The target was a response regulator transcription factor from the Terrabacteria group, possibly a single domain of it.

Target sequence: MSQKPDSEQGGRLDRLTSREREILECIVGGQSNKEIAATLLISEKTVKNHVSNILRKLELADRTQAAIYALKRGVAGRRLNE

Starting antibody Fv, numbered sequentially along each chain: VH: QVQLQESGPGLVKPSETLSLTCTVSGGSISSSYVYWGWIRQPPGKGLEWIGSIIYNGDPDYNPSLKSRVTISVDTSKNQFSLKMNSMTAADTAVYYCARSEIIIVSRGGLILIIPLDYWGQGTLVTVSS VL: QSALTQPPSVSGAPGQRVAISCTGSSANFRSSNSLHWYQQLPRTAPKLLIYGNSKRPSGVPDRFSGSQSGTSASLVITGLQPEDEADYFCQSFQISNFITVFGTGTKVTVL

Predicted complex (target, then binder):
Amino acid sequence: MSQKPDSEQGGRLDRLTSREREILECIVGGQSNKEIAATLLISEKTVKNHVSNILRKLELADRTQAAIYALKRGVAGRRLNE
Amino acid sequence: QVQLQESGPGLVKPSETLSLTCTVSGGSISSSYVYWGWIRQPPGKGLEWIGSIIYNGDPDYNPSLKSRVTISVDTSKNQFSLKMNSMTAADTAVYYCARSEIIIVSRGGLILIIPLDYWGQGTLVTVSS
Amino acid sequence: QSALTQPPSVSGAPGQRVAISCTGSSANFRSSNSLHWYQQLPRTAPKLLIYGNSKRPSGVPDRFSGSQSGTSASLVITGLQPEDEADYFCQSFQISNFITVFGTGTKVTVL
């Protein structure tokens, strides 16, 4: 079974909800799940659930891949206290 | 330990395409924390980065070479490859493949530390008629 | 061409200290860029010598040290040995565009 090359997946960011996009921006900004929870005024458990959904929708294995994927596609980082 | 070996022709005619392969042993090319690169060095001169690729096929290229370079990954053979079109005498160089482990540091933002920690032996490519 | 500039050569007697500069534009050094150094012995592949501005990989002697300030970085070799005669290259990685840039290279000669 073959999959399409990742280069044809430039639209995967469109699969994210607005909230998932905000969390991805925080990831690119270098925030931990605890910091994201504080920034967005949600529980850390909720952040973890969103991160899991982001990884699934982007077809990525971990947070590192998500950060790199987003950086290469021009997602701006939201740093802590911004 | 991880080892890299370049393979391909040592002689290429002008205007033709260079095709090189780097075979990785002692580690997996599919590692998500690794960046795979091609670097060249004309005889007696400095190092020039050609491009790099993450295991999922997402490449980055030197802007001055981008129009004629393609880097790809073959995970089933544990290899990555370089194709460079329209070769000229100025492209005569030793070509290296190399690996970078991706180290992420969070300090007021995201920092990526991507040193080239393993290198192949290099292969001389001469462009001559 | 925004290469990182290094002196073409430096020299020292055995036991002396030499320093190799690596300078670039503010763009090369402004952001979250990290700087690495490589040693290339004659007819061999480059070898990672310093990464993340100042960290030494296992097996690199402590007489090699690196630092970075402003738009300049420095590799210092103390207690210069005959086997240190080699070419040395700095290298930056720019996270903003995922571009790798090497310095122009410095030949160290041991007198």

All structures and effects on binding described here came from computational prediction, not from laboratory measurement.

## Design 1

VH Gly108Phe, Gly109Asp and Leu110Asp altered the third heavy-chain binding loop, CDR-H3. Leu110 had packed against target Gly30; both glycines had grazed target Arg79, and Gly109 also Gly29 and Gly30. Relative to the parent, here the starting Fv, predicted binding deteriorated. No reliable pose emerged. Lost glycine flexibility or a charge replacing leucine could have been responsible.

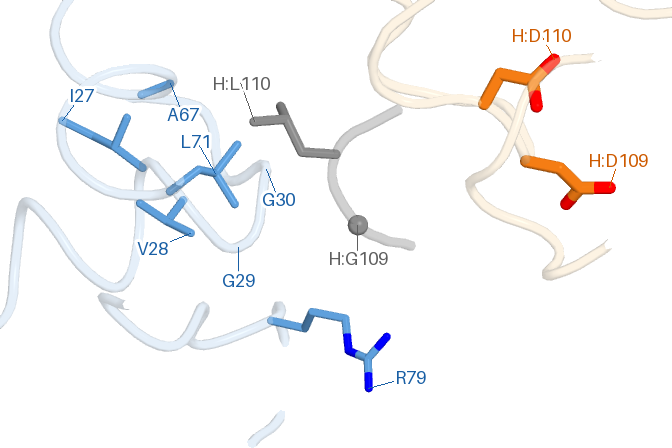
VH Leu110Asp and Gly109Asp overlaid on the parent's pose near target Val28, Gly29, Gly30 and Arg79, with old side chains gray, new ones orange and target residues blue. Dashes in these pictures mark polar contacts in a single prediction; the text follows the consensus of the predictions, so the two can differ.

## Design 2

VH Ile54Phe replaced a CDR-H2 residue that packed against target Ile68. The change seemed to help predicted binding, and this design became the parent. Phe54 kept the contact, its broader ring probably covering the hydrophobic side chain better. Nearby, the VH Ser32 backbone gained a hydrogen bond to target Gln65, while VH Tyr55 switched from Gln65 to the target Ala61 backbone. Contacts with target Leu71 and Arg73 were lost.

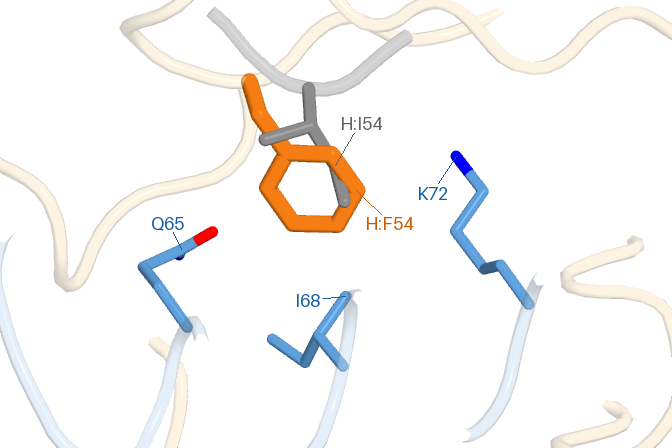
VH Ile54Phe beside target Gln65, Ile68 and Lys72.

## Design 3

VH Tyr33Ser (CDR-H1), Gly57Glu (CDR-H2) and Arg107Ala (CDR-H3) were combined. In the parent, Gly57 only brushed target Pro5, and the others made no stable contact. Predicted affinity stood above that of the parent, and all three mutations were carried forward. Ser33 packed against target Thr64, while Glu57 lay against target Lys72 and formed a salt bridge with Arg73. Ala107 made no stable contact. An acid plausibly suited this basic patch, although its contribution was not isolated.

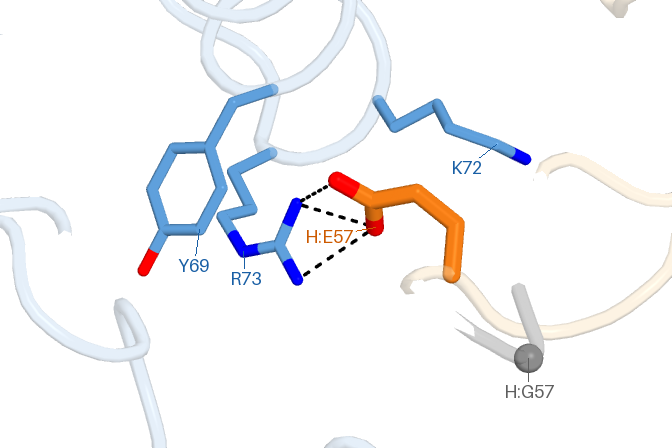
VH Gly57Glu near target Tyr69, Lys72 and Arg73, with the parent overlaid on the new pose.

## Design 4

The reversions VH Ser33Tyr and Glu57Gly accompanied VH Ile113Tyr and VL Ile99Tyr. Ser33 had touched target Thr64 and Glu57 had engaged Lys72 and Arg73; neither isoleucine had a steady contact. Predicted affinity was severely compromised. Tyr33 packed against target Asp62 and Thr64, but Gly57 and the other new tyrosines held no contact. Losing the Arg73 salt bridge may have contributed, even though VH Asp58 now paired with target Lys72.

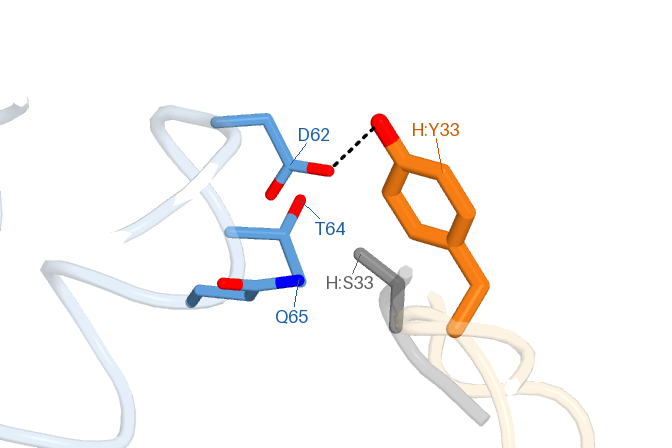
VH Ser33Tyr beside target Asp62, Thr64 and Gln65.

## Design 5

VH Ile104Leu, Val105Ser and Ile111Tyr all lay in CDR-H3. Of the original residues, only Ile104 had a stable contact, with target Thr64. In the predictions, this mutant looked like a large step backward. Tyr111 packed against target Gly29 and Arg79 and hydrogen-bonded to the latter, but Leu104 and Ser105 merely skimmed the surface. VH Ser33 lost target Thr64 and VH Leu110 lost target Val28. Removing two β-branched residues may have loosened the loop.

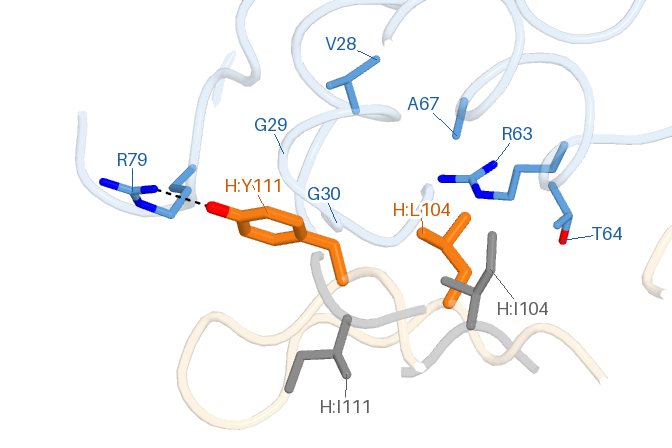
VH Ile104Leu and Ile111Tyr near target Gly29, Arg63, Thr64, Ala67 and Arg79.

## Design 6

VL Ile95Thr changed a CDR-L3 residue resting on target Leu71. Relative to the parent, modelled binding weakened. Thr95 still touched Leu71, but its smaller, more polar side chain probably offered less hydrophobic contact in this background.

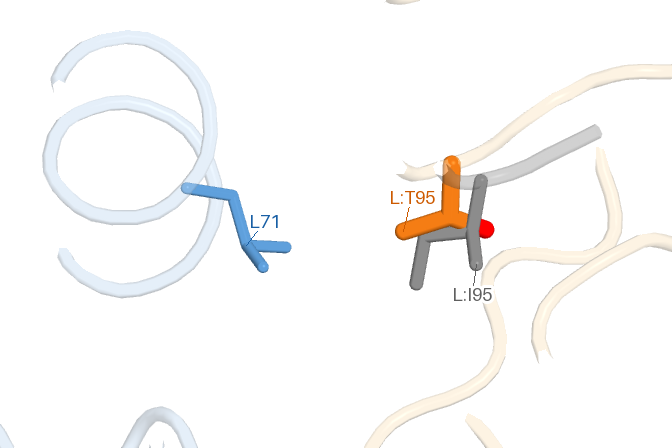
VL Ile95Thr beside target Leu71.

## Design 7

VH Val105Ser and Ile111Tyr were combined with VL Ile95Thr. Only Ile95 had steadily touched the target, at Leu71. The combination seemed to hurt predicted binding. Thr95 retained Leu71, which VH Leu110 now also reached, while Ser105 and Tyr111 made no stable contact. VH Ser106 lost its hydrogen bond to the target Gly30 backbone, possibly adding to the cost already seen for Thr95.

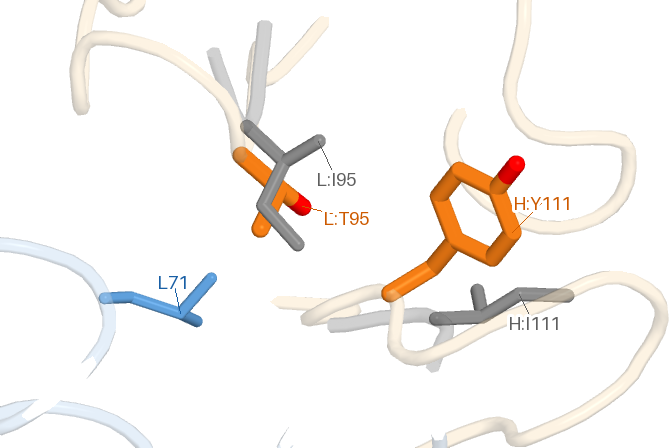
VL Ile95Thr and VH Ile111Tyr, with target Leu71.

## Design 8

VH Ser33Tyr, Phe54Ile and Glu57Gly restored starting residues, alongside VH Pro115Phe in CDR-H3. Ser33 had contacted target Thr64, Phe54 Ile68 and Lys72, and Glu57 Lys72 and Arg73; Pro115 had no steady partner. Computed affinity fell far below that of the parent. The pose shifted: Tyr33 kept Thr64, Ile54 kept only Ile68, and Gly57 and Phe115 held no contact. VH Asp58 took over the Arg73 salt bridge, but VL Ile95 left target Leu71. Undoing earlier gains probably contributed.

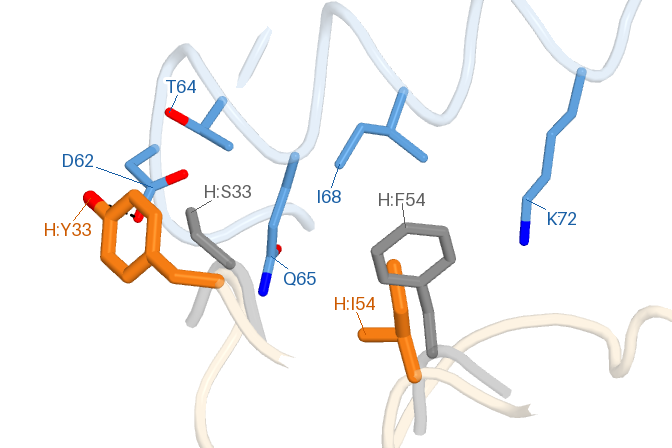
VH Ser33Tyr and Phe54Ile near target Asp62, Thr64, Gln65, Ile68 and Lys72.

## Design 9

VH Ser33Tyr was tested alone, replacing the serine that packed against target Thr64. Predicted affinity was strongly compromised. Tyr33 also packed against Thr64, so the contacts did not explain the loss; the ring may simply have been too bulky. This reversion could by itself have accounted for much of the decline in designs 4 and 8.

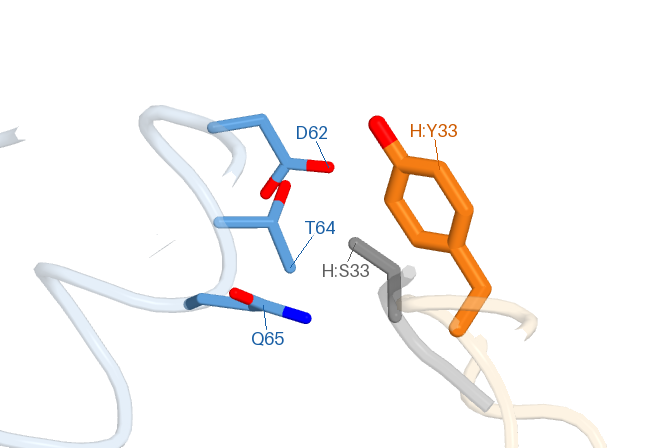
VH Ser33Tyr with target Asp62, Thr64 and Gln65.

## Design 10

VH Ser30Lys (CDR-H1) and Ile111Tyr were combined with VL Gln94Glu and Ile95Thr (CDR-L3). Among the replaced residues, only Ile95 had a stable contact, with target Leu71. The mutant looked like an improvement in the predictions and became the parent, with all four mutations retained.

Tyr111 hydrogen-bonded to target Arg79, Thr95 stayed on Leu71, and Lys30 and Glu94 had no steady partners. VH Tyr55 regained its hydrogen bond to target Gln65, while VH Ser33 lost Thr64. The added hydrogen bonds may have helped, but Tyr111 and Thr95 had both appeared in weaker designs, so neither could be credited individually.

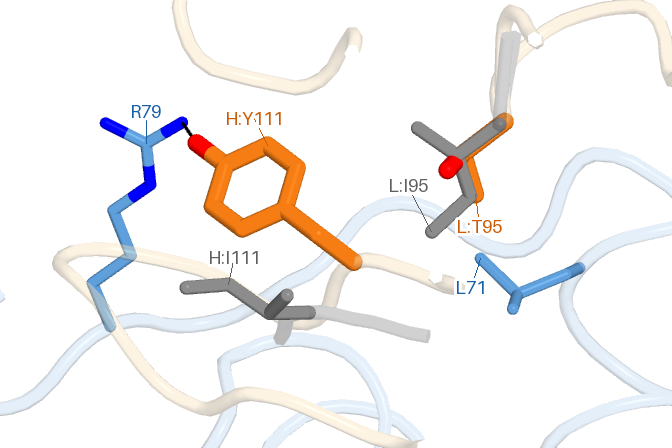
VL Ile95Thr and VH Ile111Tyr with target Leu71 and Arg79.

## Design 11

VH Leu110Glu replaced a residue that packed against target Val28 and Gly30 and formed a backbone-to-backbone hydrogen bond with Val28. Relative to the parent, predicted binding deteriorated sharply. The pose moved, Glu110 only grazed target Arg79, and VH Ile102 left target Ile68, although VH Tyr111 gained packing on target Gly77 and Arg79. A carboxylate, which is costly to bury, probably could not occupy leucine's nonpolar site.

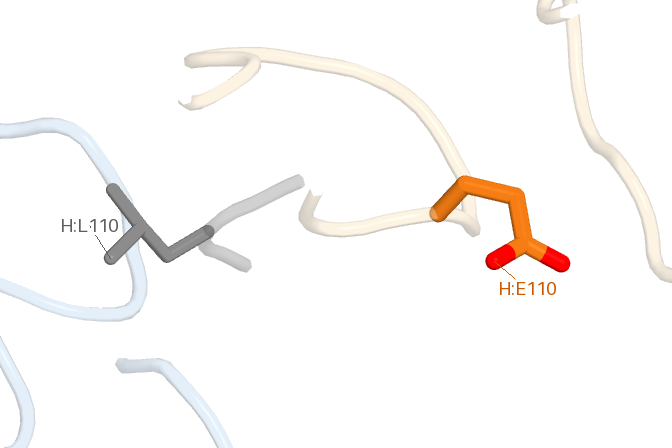
VH Leu110Glu, with the parent overlaid on the new pose and no target residue within drawing range.

## Design 12

VH Tyr35Met (CDR-H1) and Ile104Leu accompanied Leu110Glu. Tyr35 had no stable contact, Ile104 touched target Thr64, and Leu110 held Val28 and Gly30. These changes seemed to hurt predicted binding greatly. In a displaced pose, Leu104 packed against target Arg63 and Ala67, while Met35 and Glu110 held no contact. VH Ser106, VH Gly108 and VL Thr95 also lost contacts. Glu110, already damaging alone, was the likeliest cause.

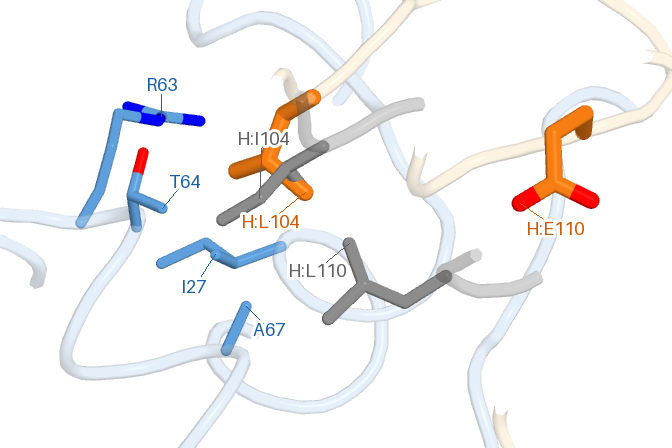
VH Leu110Glu and Ile104Leu near target Ile27, Arg63, Thr64 and Ala67, with the parent overlaid on the new pose.

## Design 13

VH Pro59Gln altered a CDR-H2 residue in only marginal contact with target Lys72. Predicted affinity stood far below that of the parent. Gln59 was similarly peripheral, but the pose shifted. VH Glu57 lost target Lys72 and Arg73, and VH Asp58 engaged them instead, giving up its backbone hydrogen bond to Lys72. The rigid proline had probably held these acidic residues in position.

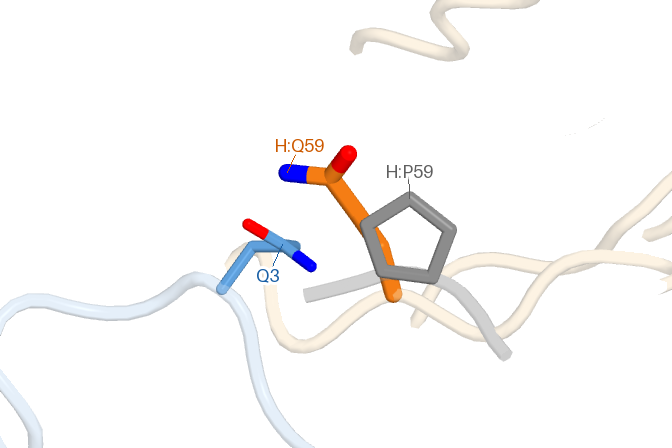
VH Pro59Gln with target Gln3.

## Design 14

VH Ile104Leu was tested alone at the contact with target Thr64. Predicted affinity was essentially unaltered, and the parent was kept. Leu104 also packed against Thr64, suggesting that either aliphatic shape fitted and that the losses in designs 5 and 12 depended on the accompanying mutations.

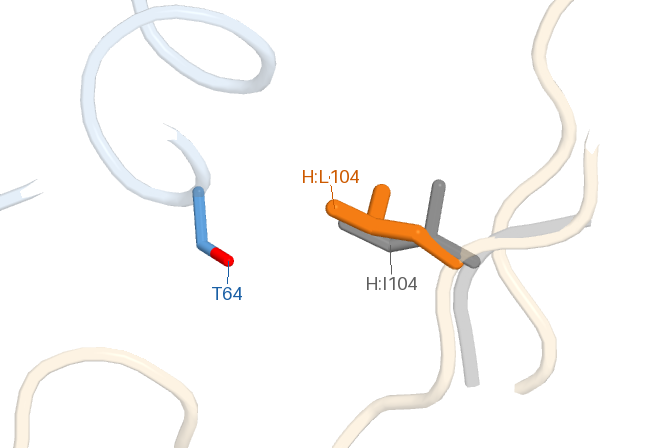
VH Ile104Leu beside target Thr64.

## Design 15

VH Ile102Val shortened a CDR-H3 side chain that packed against target Ile68. By prediction, the mutant looked about as good as the parent, which was retained. Val102 made no stable contact, suggesting that this packing contributed little, perhaps because VH Phe54 also covered Ile68.

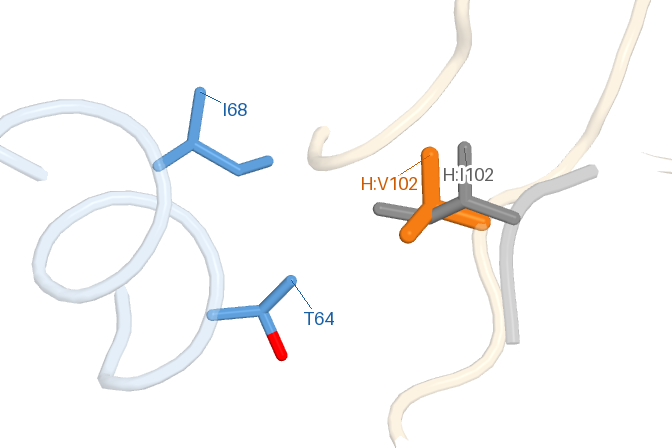
VH Ile102Val near target Thr64 and Ile68.

## Design 16

VH Asn56Gly (CDR-H2) was combined with Val105Ser and Leu110Glu. Asn56 had brushed target Leu60 and Gln65, Val105 had no steady partner, and Leu110 held target Val28 and Gly30. Relative to the parent, modelled binding weakened greatly. The pose shifted, leaving Gly56 grazing target Pro5, Glu110 grazing Arg79 and Ser105 without stable contact. Hydrogen bonds from VH Tyr55 to target Gln65 and from the VH Gly108 backbone to Arg79 disappeared. Glu110 again offered a sufficient explanation.

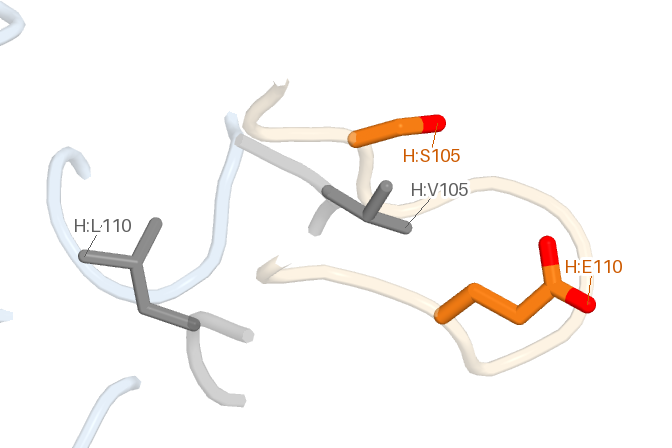
VH Leu110Glu and Val105Ser, with the parent overlaid on the new pose and no target residue close enough to show.

## Design 17

VL Phe93Tyr added a hydroxyl to a CDR-L3 residue with no stable target contact. The change seemed to hurt predicted binding severely. Tyr93 likewise made no steady contact, but VL Thr95 lost target Leu71. The hydroxyl may have disturbed packing that supported the loop, although the contacts alone did not explain so large an effect.

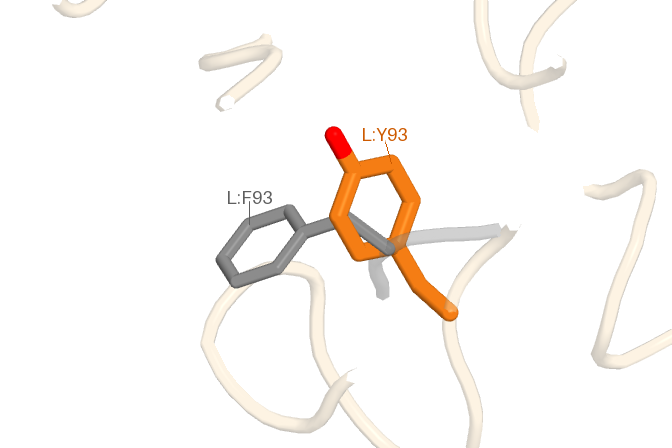
VL Phe93Tyr, with the parent overlaid on the new pose and no target residue near enough to appear.

## Final design and target preferences

Design 10 was the best overall, with a confidently modelled interface and predicted binding far better than that of the starting Fv. It carried VH Ser30Lys, Tyr33Ser, Ile54Phe, Gly57Glu, Arg107Ala and Ile111Tyr, and VL Gln94Glu and Ile95Thr.

Final sequence: VH: QVQLQESGPGLVKPSETLSLTCTVSGGSIKSSSVYWGWIRQPPGKGLEWIGSIFYNEDPDYNPSLKSRVTISVDTSKNQFSLKMNSMTAADTAVYYCARSEIIIVSAGGLYLIIPLDYWGQGTLVTVSS VL: QSALTQPPSVSGAPGQRVAISCTGSSANFRSSNSLHWYQQLPRTAPKLLIYGNSKRPSGVPDRFSGSQSGTSASLVITGLQPEDEADYFCQSFETSNFITVFGTGTKVTVL

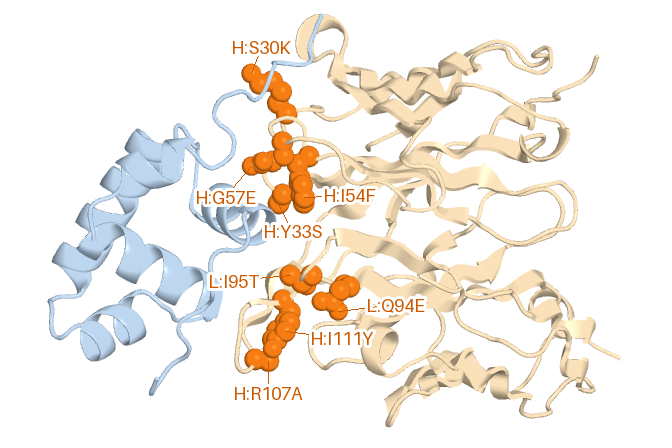
The final complex, with the target pale blue, the binder pale orange and side chains differing from the start as orange spheres.

The predictions favored hydrophobic coverage of the target helix bearing Ile68 and Leu71. Phenylalanine outperformed isoleucine at VH 54, against Ile68, while VH Leu112, VL Phe98 and VL Thr95 covered Leu71. Threonine at VL 95 was retained only in combination and was worse than isoleucine when tested alone. VH 104, on target Thr64, accepted isoleucine or leucine, and VH 102 tolerated valine.

Polar contacts surrounded this core. The favored designs faced target Lys72 and Arg73 with acidic VH Glu57 and Asp60, probably positioned by VH Pro59. VH Ser32 hydrogen-bonded to target Asp62 and Gln65, and VH Tyr55 to Gln65. In CDR-H3, nonpolar VH Leu110 packed against target Val28 and Gly30, with hydrogen bonds from VH Ser106 to Gly30 and from VH Tyr111 and the Gly108 backbone to target Arg79.

The predictions disfavored an acid at VH 110, tyrosine in place of serine at VH 33, and the mutations VH Pro59Gln and VL Phe93Tyr, even though those last two positions had little or no target contact. VH Val105Ser appeared only in weaker designs but was never tested alone.